Mutating a nanobody against maleylpyruvate isomerase

The starting design is a nanobody set against a largely helical surface of Nocardioides maleylpyruvate isomerase.

Target, possibly one domain of the enzyme: MDRPSGDIEACRDAHARMTVLITGADDSVVRRPSLLPDWTVGHVLTHLARNADAMCKRVEGAMRGEVVEQYAGGAAGRAAEIEAGAARDARQIVDDAVQRAARVDDLFAGLSDECWTRPVKTVRGGEHPAALLPYRRWREVEIHLVDLGMGITSSDWPPELVDRMLPSLVAGLPDRADSRELVAWLLGRGSPPHLQPWA

Starting nanobody: QVQLVESGGGLVQAGGSLRLSCAASGFTFDIYGDRWYRQAPGKEREWVAAILNSGNPAYYADSVKGRFTISRDNAKNTVYLQMNSLKPEDTAVYYCNVIVLLPDRRIVEYWGQGTQVTVSA

Co-folded model of the target and the binder:
């Protein structure tokens, strides 16, 4: 598998967008509700920082030829870290998100070509090549930029991201909606079906 | 010496337009992005618009979407805020803000001194 240079650059650009939106945010900003239920802006930013940590650990594992778990403490451990991190003051939350994103970019830039084929684990225990990590981080950042509720919406997503995500989302539709409603909608004979959550 | 020079503010009637400019000079490192903020009397400073250095994608606060346009002229190292369909609630001091990423990964903000925009009913 070749070096994922396009995904690396797209990820860097998404990190720049995040940084421009959040630099200088104060406590009143980080305490605002996000678009996600029960999460503030500070929760979303803390999640992005912890996701960056997990990216770094898996890249470093691939450098050593080791398969590292995405979140060693599991879902409960991740939730506890996010809750604790969201309680910090704005400077700590923002610096953490920005600095961790920059570290991800450095590690992706420095990973040798042979390491990109090595397996890494997902949160559910599945595996994929390290070469997918830049795409997955890029996607994570772009989705959560909307969740911040700070003026970015789905209409601002890069066309390349939408093109990349859409085929797999379509392939997954039968698992997320009633099949008859899906077929009726796709034929133009019905309303869009109610979807079970994507993630 | 880094300088941000804002211009284009003034008094305008509701429904009118203004174009703000922010000329940047003295930067020795890559500009990450440019932002406009505003502060109305008795209110906190609020973000208005942002534009990234790469590819010029632009983002707006909900209160100004469709009315304001941020743009950048890289040859002049100048960022603009075109403000159309102005409302009295747009009355504020408008500030230019520039974000720079230093070689040691520190983020540094620079602020202009502000330009007054007053929209009369």
């Amino acid at each position: 598998m070749d070096r994922p240079s396009g995904d690396i650059e797209a990820c860097r650009d998404a990190h720049a967008r995040m940084t421009v939106l959040i630099t200088g945010a104060d406590d009143s900003v980080v305490r605002r509700p996000s678009l996600l239920p029960d999460w503030t802006v500070g929760h979303v930013l803390t999640h992005l920082a912890r996701n960056a940590d997990a990216m770094c650990k898996r890249v470093e594992g691939a450098m050593r030829g080791e398969v590292v778990e995405q979140y060693a403490g599991g879902a409960a451990g991740r939730a506890a870290e996010i809750e604790a991190g969201a309680a910090r003051d704005a400077r700590q939350i923002v610096d953490d998100a920005v600095q961790r994103a920059a570290r991800v970019d450095d590690l992706f830039a420095g990973l040798s070509d042979e390491c990109w084929t090595r397996p890494v684990k997902t949160v559910r225990g599945g595996e994929h090549p390290a070469a997918l990590l830049p795409y997955r981080r890029w996607r994570e950042v772009e989705i959560h930029l909307v969740d911040l509720g700070m003026g970015i919406t789905s209409s601002d997503w890069p066309p390349e991201l939408v093109d990349r995500m859409l085929p797999s989302l379509v392939a997954g539709l039968p698992d997320r909606a009633d099949s008859r409603e899906l077929v009726a909608w796709l034929l133009g004979r019905g309303s869009p079906p109610h979807l079970q959550p994507w993630a | 010496q880094v300088q941000l020079v804002e211009s284009g503010g003034g008094l305008v009637q509701a429904g009118g337009s203004l174009r703000l400019s922010c000329a940047a000079s003295g930067f020795t490192f890559d500009i990450y992005g440019d932002r406009w903020y505003r502060q109305a009397p008795g209110k906190e400073r609020e973000w208005v618009a942002a534009i990234l250095n790469s590819g010029n994608p632009a983002y707006y606060a909900d209160s100004v979407k469709g009315r304001f346009t941020i743009s950048r002229d890289n040859a002049k190292n100048t960022v603009y805020l075109q403000m159309n369909s102005l409302k009295p609630e747009d009355t504020a001091v408008y500030y230019c803000n520039v974000i720079v990423l230093l070689p040691d990964r520190r983020i540094v903000e620079y602020w202009g001194q502000g330009t007054q925009v007053t929209v009369s009913a």

Numbering is sequential along each chain, without an antibody scheme. The nanobody's Tyr32 and Arg35 (CDR1), Leu52 and Tyr59 (CDR2), and Ile99, Ile107 and Glu109 (CDR3) cover the target from Ala16 to Thr23. At the edges, its Arg105 forms a salt bridge with target Asp106, and framework Lys65 hydrogen-bonds to the backbone of target Gly151.

All structures and binding changes here come from a model's predictions, not from measurements. Each mutant is made from, and compared with, the baseline, the best design so far. Mutations are always in the nanobody.

1. What does Leu52→Ile/Ser54→Arg/Pro57→Arg do in CDR2? Prediction: the mutant is more likely to bind and becomes the baseline. Ile52 keeps leucine's packing on target Ala16, Arg17 and Val20. Ser54 had no steady contact, whereas Arg54 forms salt bridges with target Glu9 and Asp13. These may outweigh the like charges placed near target Arg12 and Arg17.

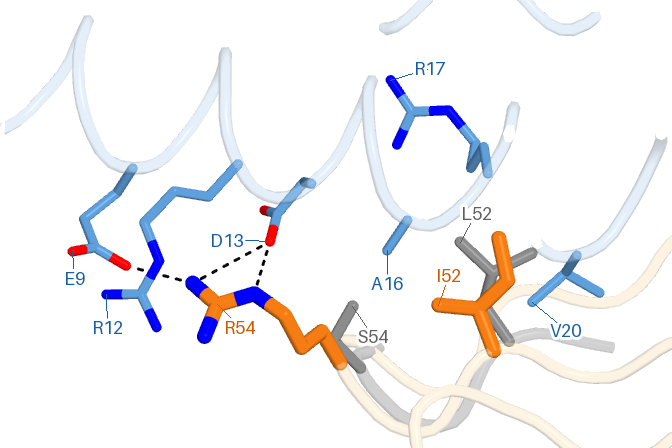
Leu52→Ile and Ser54→Arg near target Glu9, Asp13 and Val20, with old side chains gray, new ones orange and target residues blue. Here and below, any dashes link polar atoms that lie close in one sampled model; the text counts only contacts that most of the models share.

2. How does Arg54→Pro/Arg57→Lys/Tyr59→Thr compare? Prediction: it scores below the baseline, which stays. The model cannot place it reliably, so its contacts are unknown. Proline cannot make Arg54's salt bridges, and threonine may be too short to replace Tyr59 against target Arg17, Leu21 and Ile152.

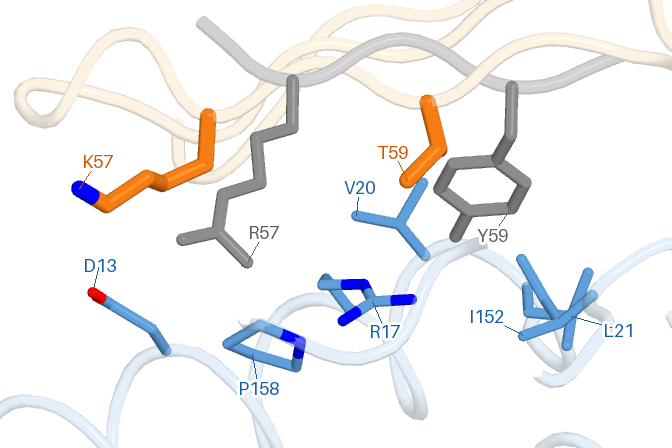
Tyr59→Thr and Arg57→Lys near target Arg17, Leu21 and Ile152.

3. What follows from Arg57→Tyr/Ile99→Glu? Prediction: a large loss, with no dependable pose, and the mutant is dropped. Ile99 rests on target Val20 and Thr23, and burying a carboxylate on that mostly nonpolar patch is probably costly. The tyrosine's share is unknown.

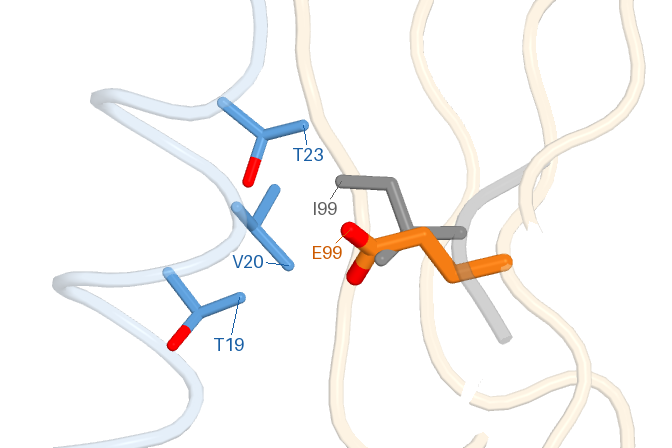
Ile99→Glu, overlaid on the baseline pose, near target Thr19, Val20 and Thr23.

4. How does Tyr32→Leu/Glu109→Gln fare? Prediction: a gain, and both mutations carry forward. Tyr32 lay on target Ala16 and Thr19, while Leu32 keeps only Thr19. Gln109 meets target Thr23 as glutamate did, without the charge. The contacts do not explain the gain, though a smaller or neutral side chain may sit more comfortably here.

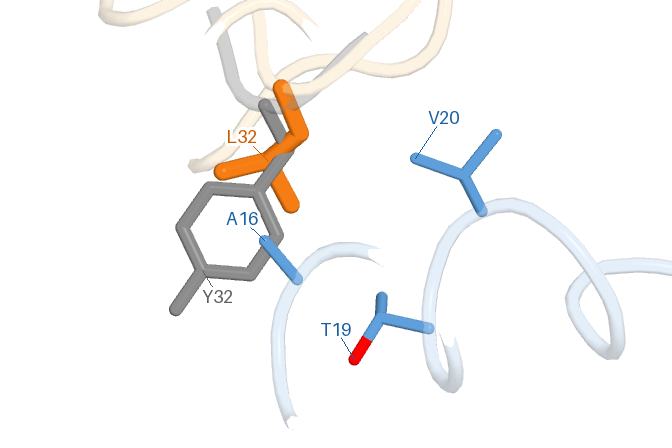
Tyr32→Leu beside target Ala16, Thr19 and Val20.

5. What about Arg54→Phe/Gln109→Glu? Prediction: this mutant is less likely to bind and is set aside. Phe54 retains packing on target Ala16 but gives up the salt bridges to Glu9 and Asp13, a plausible cause. Glu109 still touches target Thr23, and its restored charge could also contribute.

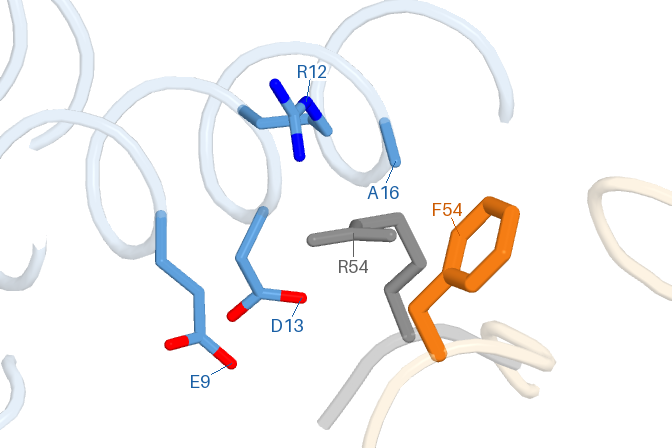
Arg54→Phe near target Glu9, Arg12, Asp13 and Ala16.

6. What is the effect of Gly55→Ser/Ile107→Val? Prediction: the mutant scores above the baseline and replaces it. Ser55 grazes target Asp13, where glycine made no steady contact, and CDR3 position 107 shifts from target Thr19 to Thr23. The nanobody's Leu32 now reaches target Ala16, and its Arg105 reaches Gln99 and Ala102, although Arg54 loses its bridge to Asp13. Better overall seating may be responsible.

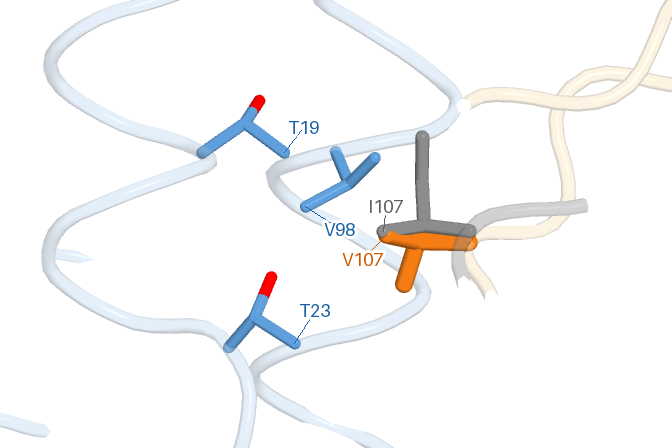
Ile107→Val near target Thr19, Thr23 and Val98.

7. How does CDR3 respond to Leu101→Gln/Arg106→Leu? Prediction: binding becomes more likely, and this is the new baseline. Gln101, like the leucine before it, only brushes target Val98 and Ala102. Arg106 hardly reached target Gln99, but Leu106 lies against both Asp95 and Gln99, and the backbone of nanobody Asp104 gains a hydrogen bond to Gln99. The loop seems to fit this helix more closely.

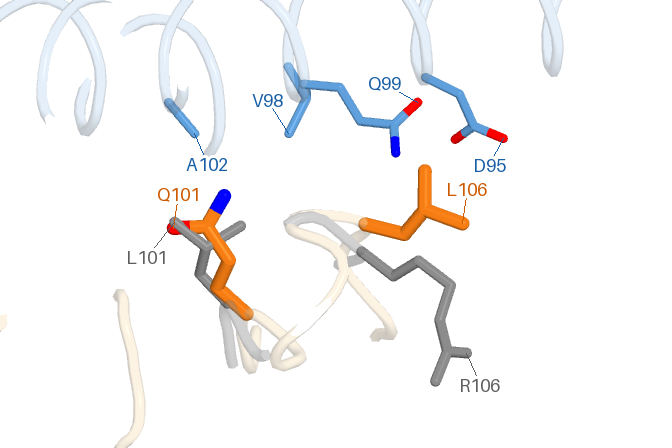
Arg106→Leu and Leu101→Gln along target Asp95, Val98, Gln99 and Ala102.

8. Where does Ser55→Thr/Arg57→Phe land? Prediction: about level with the baseline, which is retained. In that baseline, Ser55 hydrogen-bonds to target Asp13 and Arg57 forms a salt bridge with it. Thr55 merely packs there, while Phe57 lies on target Arg17, Ile152 and Asp156, and nanobody Arg54 regains its Asp13 bridge. New packing and less repulsion from Arg17 may balance the lost polar bonds.

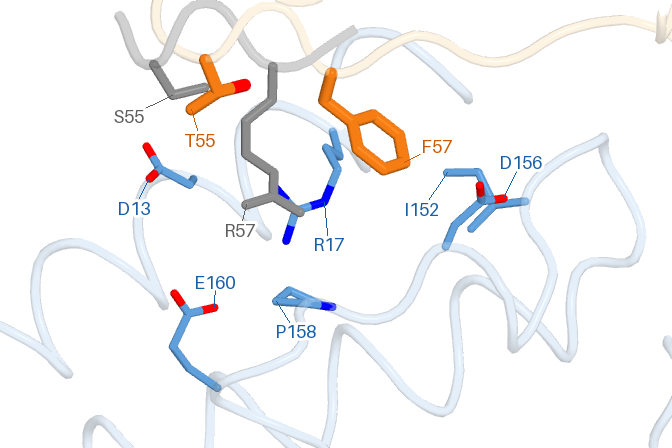
Arg57→Phe and Ser55→Thr near target Asp13, Arg17, Ile152 and Asp156.

9. What comes of Leu32→Tyr/Leu106→Phe? Prediction: the mutant scores far below the baseline and is discarded. Tyr32 adds target Ala16 to leucine's Thr19 and Val20, and Phe106 keeps target Asp95 and Gln99. Yet nanobody Ser55 loses its bond to Asp13, and Gln109 leaves Thr23. The bulkier rings may push other parts of the interface out of position.

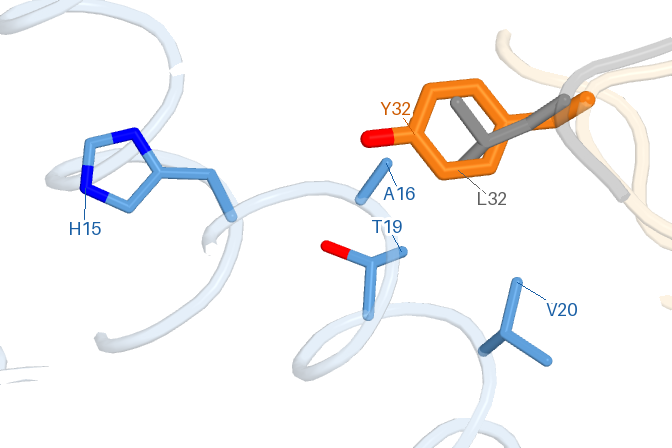
Leu32→Tyr beside target Ala16, Thr19 and Val20.

10. How does the model rate Ile52→Leu/Arg57→Pro/Leu106→Arg? Prediction: much less likely to bind, so the baseline stands. Leu52 holds target Arg17 and Val20 but misses Ala16. Pro57 offers neither arginine's bridge to target Asp13 nor phenylalanine's packing, and Arg106 gives up most of leucine's contact with target Asp95 and Gln99. Weakening two separate sites probably adds up.

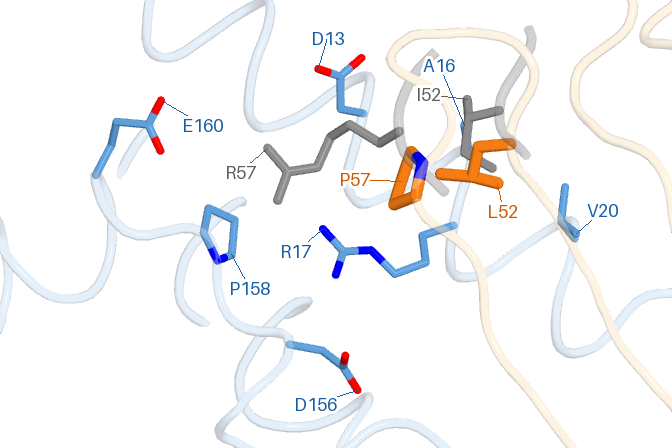
Ile52→Leu and Arg57→Pro near target Asp13, Ala16, Arg17 and Val20.

11. What happens with Gly33→Asp/Arg54→Ile? Prediction: a large loss, and the mutant, whose pose is uncertain, goes no further. Gly33 sits just off target Val20, where a charged side chain may be hard to accommodate. Ile54 cannot replace arginine's salt bridge with target Glu9. Either could be to blame.

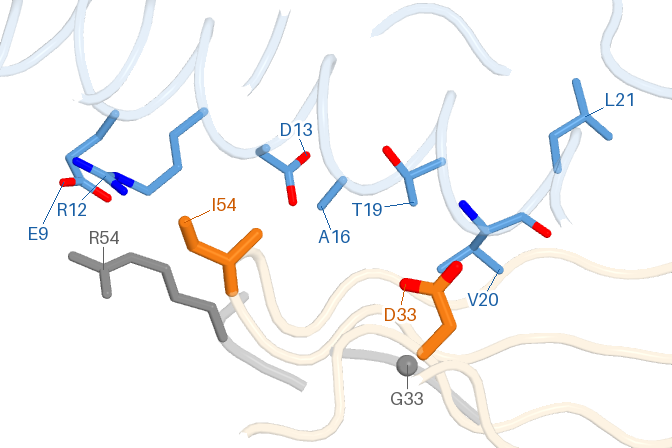
Arg54→Ile and Gly33→Asp, overlaid on the baseline pose, near target Glu9, Arg12 and Val20.

12. How does Ile52→Leu/Tyr59→Phe/Ile99→Val perform? Prediction: it scores above the baseline, and all three mutations are kept. Leu52 matches isoleucine's contacts, so leucine alone is unlikely to explain mutant 10. Phe59 gives up a hydrogen bond to target Arg17 but adds nonpolar packing on Leu21 and Ile152. Val99 keeps target Thr23 and releases Val20. Nanobody Arg57 also gains bonds to target Glu142 and the Asp156 backbone, suggesting a better-seated CDR2.

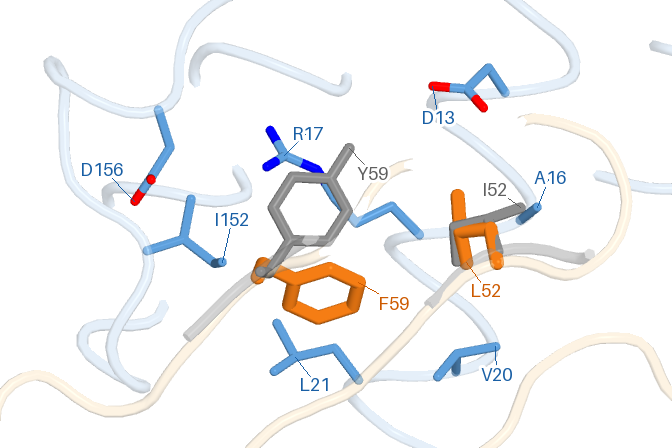
Ile52→Leu and Tyr59→Phe near target Arg17, Val20, Leu21 and Ile152.

13. What does Arg54→Lys/Gln109→Ser change? Prediction: binding is less likely, and neither mutation is kept. Lys54 remains near the like charge of target Arg12 but loses the Glu9 salt bridge, so arginine's reach and shape may matter as well as its charge. The short Ser109 only skims target Thr23, where glutamine packed.

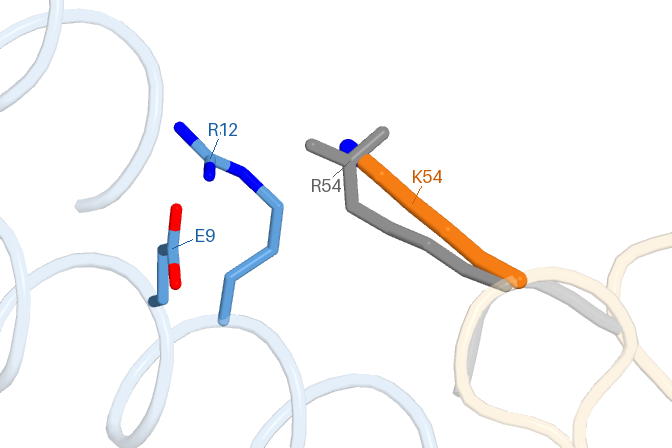
Arg54→Lys beside target Glu9 and Arg12.

14. What is the result of Leu32→Tyr/Ser55→Pro? Prediction: far below the baseline, which holds, and with no trustworthy pose. Proline cannot make serine's hydrogen bond to target Asp13 and may distort CDR2. Tyr32 again accompanies a large loss, consistent with crowding at target Thr19 and Val20, though it is not tested alone.

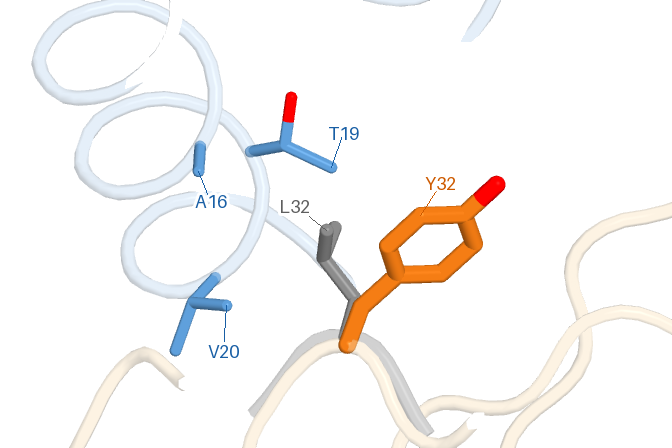
Leu32→Tyr, overlaid on the baseline pose, near target Ala16, Thr19 and Val20.

15. How does Leu52→Trp/Arg105→Leu turn out? Prediction: a large loss, leaving the baseline unchanged. Trp52 hydrogen-bonds to the backbone of target Ala16 but no longer packs on Val20. Nanobody Ser55 and Arg57 lose their bonds to target Asp13, and Arg57 its bridge to Glu142, as if the large ring displaces CDR2. Leu105 keeps target Ala102 but forfeits Gln99 and the Asp106 salt bridge.

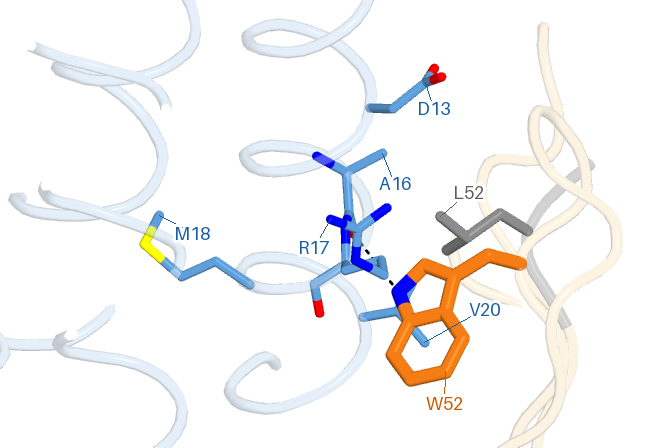
Leu52→Trp near target Asp13, Ala16, Arg17 and Val20.

The best design overall is mutant 12. It has a confidently modelled interface and, by the model, is far more likely to bind than the starting nanobody.

Final nanobody: QVQLVESGGGLVQAGGSLRLSCAASGFTFDILGDRWYRQAPGKEREWVAAILNRSNRAFYADSVKGRFTISRDNAKNTVYLQMNSLKPEDTAVYYCNVVVQLPDRLVVQYWGQGTQVTVSA

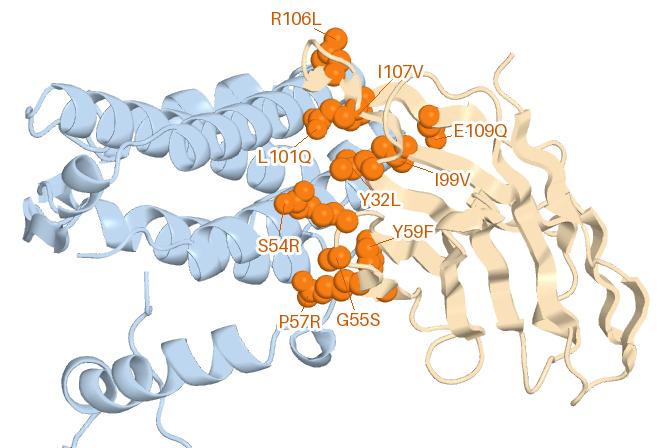
The final complex, with the target pale blue, the nanobody pale orange and side chains that differ from the start as orange spheres.

What does this target want from a binder? Because mutations came in groups, individual preferences are inferences. Over the target's central Ala16 to Thr23 stretch, the predictions favor modest aliphatic side chains: Leu32, leucine or isoleucine at 52, Val99 and Val107. Neutral Gln109 flanks them, Phe59 covers target Leu21 and Ile152, and the unchanged Arg35 hydrogen-bonds to the backbone of target Val20 and Thr23.

Around that center, the predictions favor partners for the target's acids: Arg54 for Glu9, Ser55 and Arg57 for Asp13, Lys65 for Asp156, and Arg105 for Asp106. Arg57 also reaches target Glu142, although packing by phenylalanine may be an alternative at that position. Leu106 suits the helix at target Asp95 and Gln99. The predictions argue against large rings at nanobody positions 32 and 52, acids at 33 and 99, prolines at 54, 55 and 57, and every tested replacement of Arg54.